# Antibody recognition of a Burkholderia surface-adhesin E family protein

The target is a surface-adhesin E family protein from the Burkholderia cepacia complex.

Target sequence: MSLLSMACLAEGQELFQLSNSGQQQRYLDVDSVKRLEDEQVDFAIRQISSRGYRPATASERVAISATEYVVDCRRNRWKSVKIRYITDEGKDVGHADVPAPDRTWNDIAPGGELETVRNKLCATG

Starting antibody Fv, with each chain numbered sequentially: VH: QVQLVQSGAEVKKPGASVKVSCKASGYISILPSMHWVRQAPGQGLEWMGEIILLIGVANYNEKFKSRVTMTRDTSTSTVYMELSSLRSEDTAVYYCARFSFSRGLDLWGQGTTVTVSS VL: DIQMTQSPSSLSASVGDRVTITCRASQGIDDDLAWYQQKPGKAPKLLIYSASSLYTGVPSRFSGSGSGTDFTFTISSLQPEDIATYYCQQFYSPPDTFGQGTKLEIK

All structures and binding effects here are computed rather than measured, and may be mistaken.

## 1. Heavy L54Y/V57F/F101V

Introduced into the starting design, heavy L54Y/V57F/F101V produces essentially no change in predicted binding. Heavy Leu54 touches only target Ile48, whereas the larger tyrosine also reaches target Ala10 and Leu15. Heavy Phe57 rests on target Gln25, as valine did. Heavy Val101 gives up target Ala63 but adds a backbone hydrogen bond to target Arg61.

The pose shifts, and target Asp88 loses its hydrogen bonds with heavy Ser102 while gaining one with heavy Ser29. These exchanges may cancel. The starting design remains the parent, the best design so far and the basis of the next mutant.

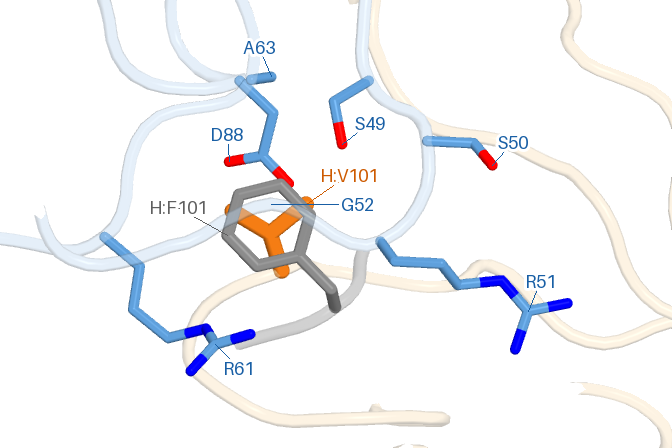
Heavy F101V beside target Arg51, Arg61, Ala63 and Asp88, with the old side chain gray, the new one orange and target residues blue. These views use one predicted model apiece and draw its polar contacts as dashes; some don't hold up in repeat predictions, and the text doesn't count them.

## 2. Heavy L31Y/L54Y/F101V, light P94I

If heavy L31Y/L54Y/F101V with light P94I is tested, it is predicted to come out ahead of the parent. Heavy Tyr31 keeps leucine's contacts with target Ile64 and Asp88 and extends to Gly90. Heavy Tyr54 now uses both ring and hydroxyl, lying against target Leu15, Ile48 and Ile64 and hydrogen bonding to target Gln13 and Arg46. Heavy Val101 again makes backbone bonds to target Arg61 and Asp88.

Light Ile94 adds a backbone hydrogen bond to target Gln23, perhaps through the amide hydrogen that proline lacks. Since heavy L54Y/F101V also appeared in the neutral first mutant, its surroundings seem to matter. All four edits enter the new parent.

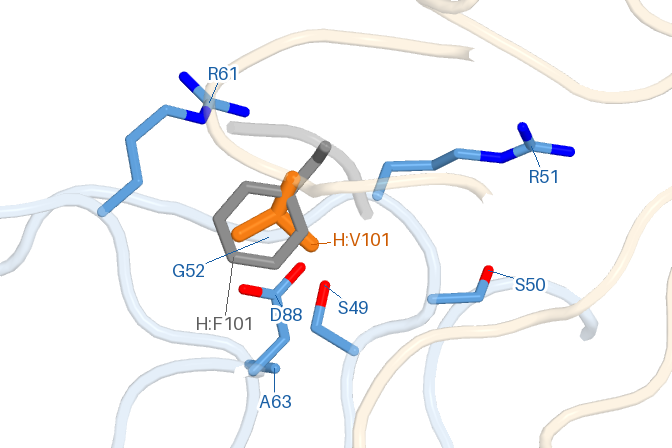
Heavy F101V among target Arg51, Gly52, Arg61, Ala63 and Asp88.

## 3. Light S93G/I94G/D96N

The modelled interface of light S93G/I94G/D96N is worse than the parent's. Light Asp96 forms a salt bridge with target Arg51, which the similarly sized but neutral asparagine only grazes. The two glycines abandon target Gln23, although light Gly94 finds a backbone bond to target Arg51. Lost charge pairing and a floppier loop could both contribute. The parent stands.

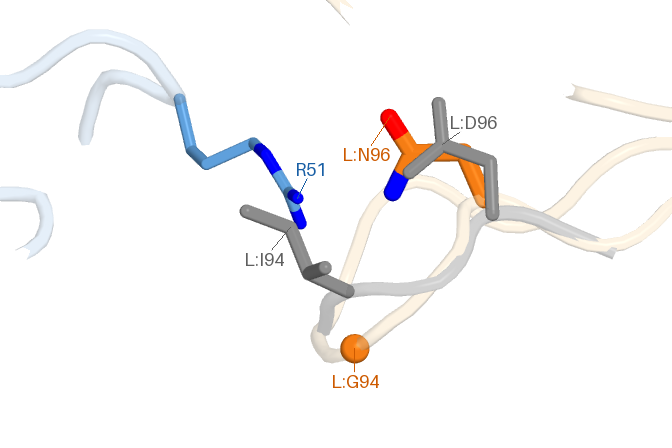
Light I94G/D96N near target Arg51, with the old binder laid onto the new pose.

## 4. Heavy Y54L/S100A/V101N

For heavy Y54L/S100A/V101N, the computed verdict is a loss. Heavy Leu54 retains only target Ile48 and has no hydroxyl to offer target Gln13 and Arg46. Polar heavy Asn101 keeps the backbone bond to target Asp88 but loses valine's packing and its bond to target Arg61. Heavy position 100 is marginal as either serine or alanine, so the other two edits are the likelier causes. None is kept.

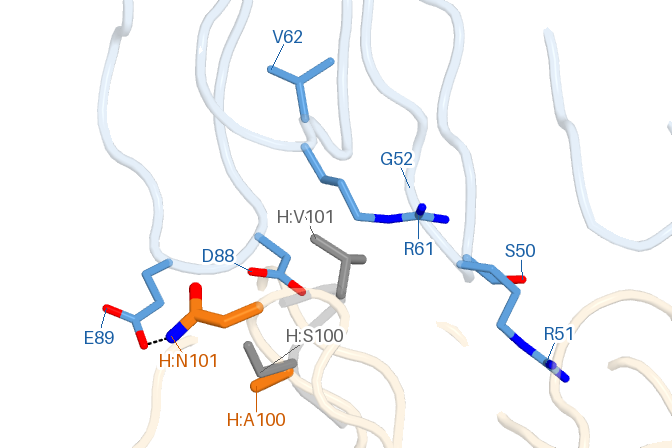
Heavy S100A/V101N with target Arg51, Arg61, Asp88 and Glu89.

## 5. Heavy Y31F/F99W, light F91Y

Introducing heavy Y31F/F99W with light F91Y is expected to lower binding. Without its hydroxyl, heavy residue 31 no longer reaches target Gly90. Heavy Trp99 preserves the packing against target Arg51 and adds a hydrogen bond to the backbone of target Ser50, while light residue 91 stays peripheral. The missing hydroxyl or tryptophan's bulk may be costly, but the contacts do not settle the matter. The parent is retained.

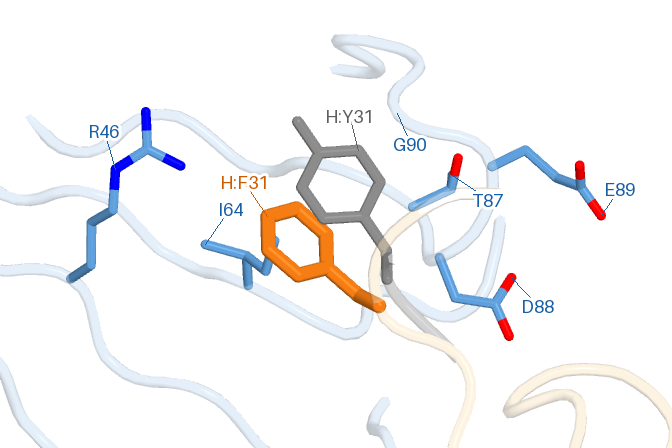
Heavy Y31F beside target Ile64, Asp88 and Gly90.

## 6. Heavy Y54N, light S93R

Judged against the parent, the mutant with heavy Y54N and light S93R has a looser predicted hold. Asparagine can form hydrogen bonds, yet heavy Asn54 makes neither of tyrosine's and only brushes target Leu4, Leu15 and Ile48. It is probably too short and polar for this largely hydrophobic patch. Light Arg93 loses serine's faint contact with target Gln23, and the pose moves. Both edits are dropped.

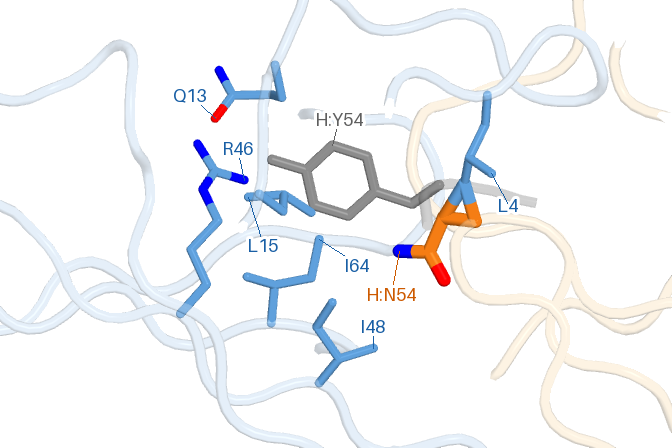
Heavy Y54N with target Gln13, Leu15, Arg46, Ile48 and Ile64.

## 7. Heavy Y31K/P32E/E50L/F99Y

Placed in the parent, heavy Y31K/P32E/E50L/F99Y produces a large loss in predicted binding. The mutant cannot be positioned reliably, so only the old contacts offer clues. Heavy Glu50 hydrogen bonds to target Ser50 and pairs with target Arg51, and a leucine side chain can do neither. Heavy Pro32 lies against target Asp88, which might repel a glutamate. Heavy Tyr31 and Phe99 also sit in the interface, so no single edit can be blamed. The parent is unchanged.

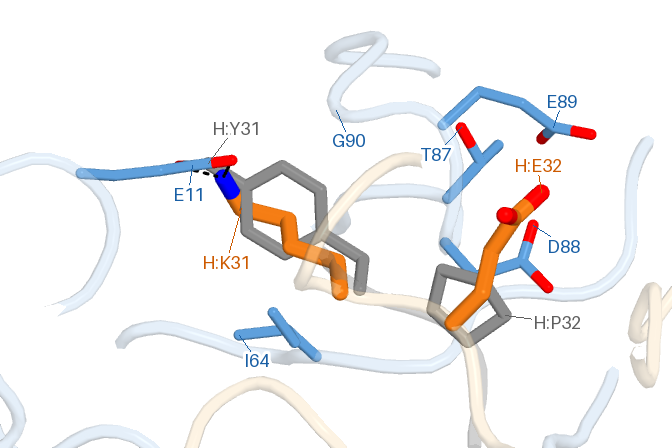
Heavy Y31K/P32E with target Glu11, Ile64, Asp88 and Gly90.

## 8. Heavy H35Q, light D96Y

On testing, heavy H35Q with light D96Y would be expected to fall behind the parent. Light Tyr96 merely skims target Arg51 where aspartate formed a salt bridge, and heavy Gln35 loses histidine's slight contact with it. That arginine also loses its bridge to heavy Glu50 and its packing with heavy Phe99, suggesting that the residues around it work as a unit. Neither edit is adopted.

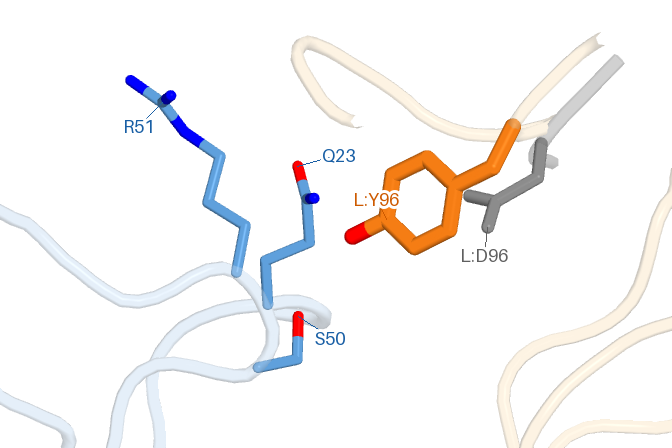
Light D96Y beside target Gln23, Ser50 and Arg51.

## 9. Heavy P32S, light S93N

With heavy P32S and light S93N, the predicted interface is better than the parent's. Heavy Ser32 touches target Asp88 less than proline did, and light Asn93 is as marginal at target Gln23 as serine was. Nearby, light Ile94 gains packing against target Arg51. The loops may settle more comfortably, but the contacts explain little of the gain. Both edits are carried forward.

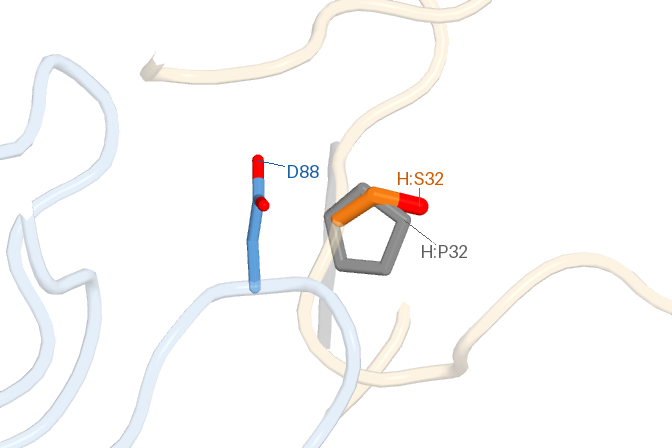
Heavy P32S next to target Asp88.

## 10. Heavy Y27F/S29R/Y31F/I55G

The prediction for heavy Y27F/S29R/Y31F/I55G is a large loss. Heavy Ile55 covers target Gln25, Tyr27 and Ile48, all on strands, and glycine keeps none of these contacts. In a shifted pose, heavy Phe31 leaves target Asp88 and Gly90 for target Glu11, Leu15 and Ile48. Heavy Arg29 gains a salt bridge to target Glu11 and heavy Phe27 meets target Ala10, but these apparently cannot replace the original fit. The parent stays.

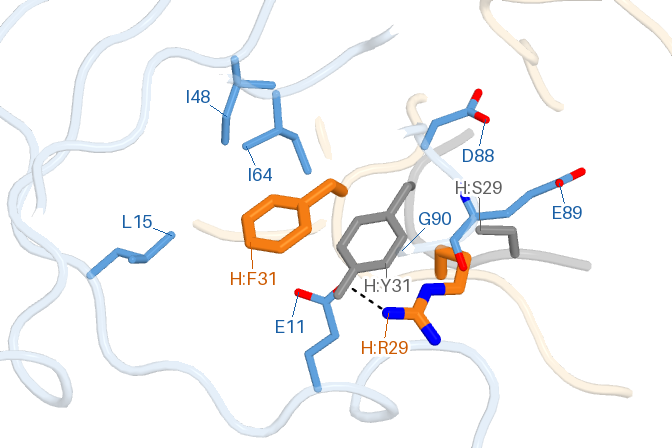
Heavy S29R/Y31F among target Glu11, Leu15, Ile64, Asp88 and Glu89.

## 11. Heavy S102E, light D32S/F91Y

Introducing heavy S102E with light D32S/F91Y is predicted to raise binding. Heavy Ser102 hardly engages the target, whereas the longer, charged glutamate forms a salt bridge with target Arg54, lies along target Arg61 and bonds to its backbone. Light Ser32 surrenders aspartate's bridge to that same Arg61, so the acid may simply be better placed on the heavy chain for this basic loop. Light Tyr91 remains at the fringe of target Arg51. All three edits join the parent.

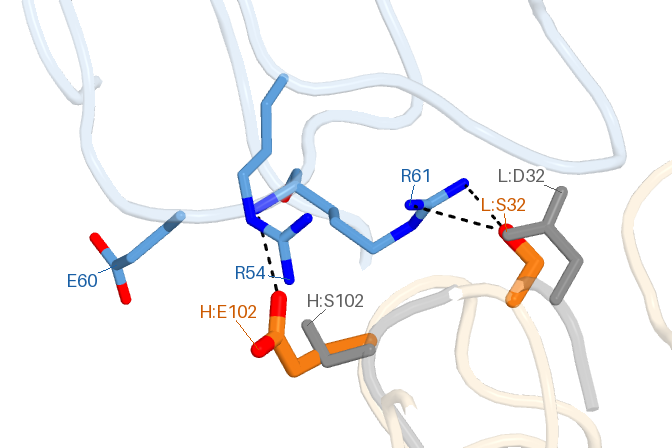
Heavy S102E and light D32S with target Arg54, Glu60 and Arg61.

## 12. Heavy I30L/Y31L/E102S, light N93S

Compared with the parent, heavy I30L/Y31L/E102S with light N93S has a weaker modelled grip. Heavy Leu30 lets go of target Glu11, heavy Leu31 falls short of target Gly90, and heavy Ser102 forfeits the bonds to target Arg54 and Arg61. Light residue 93 remains marginal. The unedited heavy Tyr54 also loses both hydrogen bonds, hinting that it depends on its neighbours for positioning. These edits are discarded.

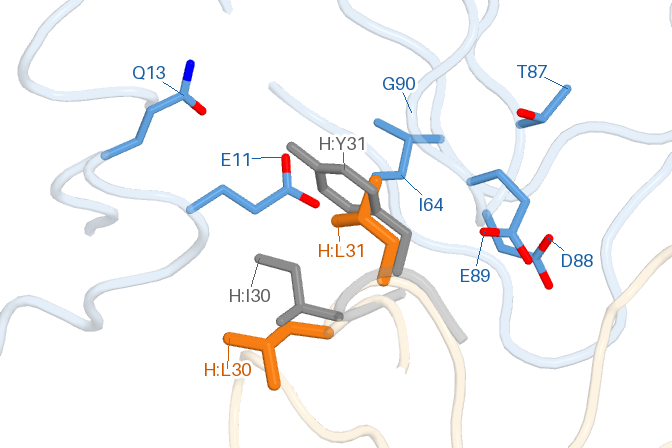
Heavy I30L/Y31L near target Glu11, Gln13, Ile64 and Gly90.

## 13. Heavy S100G, light I94N

If tested, heavy S100G with light I94N is expected to finish far behind the parent. Light Asn94 still touches target Gln23 but loses isoleucine's backbone bond to it and the packing against target Arg51. Heavy Gly100, like serine, only grazes target Asp88. Backbone bonds also vanish between heavy Val101 and target Arg61, and between light Tyr92 and target Gln23. Both loops may have lost their fit, and the parent is kept.

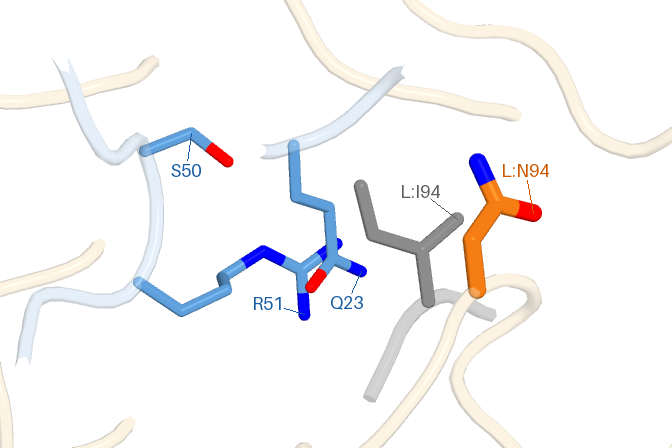
Light I94N beside target Gln23, Ser50 and Arg51.

## 14. Heavy V57T/V101I, light D96L

The interface computed for heavy V57T/V101I with light D96L is poorer than the parent's. Heavy Thr57 turns a faint contact with target Gln25 into a hydrogen bond. Heavy Ile101, however, loses the backbone bond to target Arg61 while reaching target Ala63, and light Leu96 offers target Arg51 packing in place of a salt bridge. Bridges to target Arg54 and Glu89 break elsewhere too. The lost polar pairings probably outweigh the gains, and the edits are not retained.

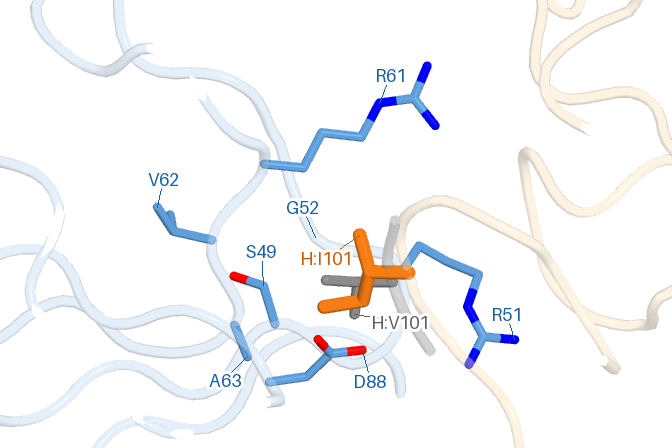
Heavy V101I among target Arg51, Gly52, Arg61, Ala63 and Asp88.

## What the predictions favor

The best design is mutant 11, predicted to bind far better than the start. It carries heavy L31Y/P32S/L54Y/F101V/S102E and light D32S/F91Y/S93N/P94I.

Final sequence: VH: QVQLVQSGAEVKKPGASVKVSCKASGYISIYSSMHWVRQAPGQGLEWMGEIILYIGVANYNEKFKSRVTMTRDTSTSTVYMELSSLRSEDTAVYYCARFSVERGLDLWGQGTTVTVSS VL: DIQMTQSPSSLSASVGDRVTITCRASQGIDDSLAWYQQKPGKAPKLLIYSASSLYTGVPSRFSGSGSGTDFTFTISSLQPEDIATYYCQQYYNIPDTFGQGTKLEIK

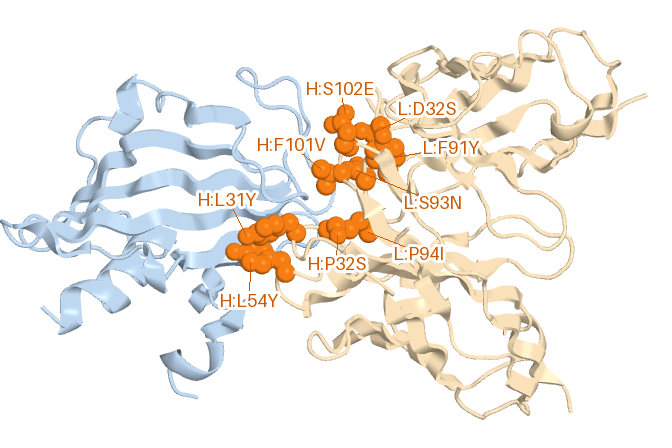
The whole final complex, with the target pale blue, the binder pale orange and side chains that differ from the start as orange spheres.

Because every mutant combines edits, preferences at single positions are inferences. The predictions favor acids facing the target's loop arginines: heavy Glu50 and light Asp96 at target Arg51, and heavy Glu102 and light Asp31 at target Arg54 and Arg61. Over the target's strands they favor heavy Tyr54, which combines packing with hydrogen bonds, beside hydrophobic heavy Ile55. Heavy Tyr31 spans target Ile64, Asp88 and Gly90. Compact heavy Val101 and branched light Ile94 supply nonpolar packing while their backbones bond to target Arg61, Asp88 and Gln23.

The predictions disfavor neutralizing the acids around target Arg51, replacing the tyrosines at heavy 31 and 54, and putting glycine into the contact loops. They also give little reason to trade these established interactions for an extra hydrogen bond or salt bridge elsewhere.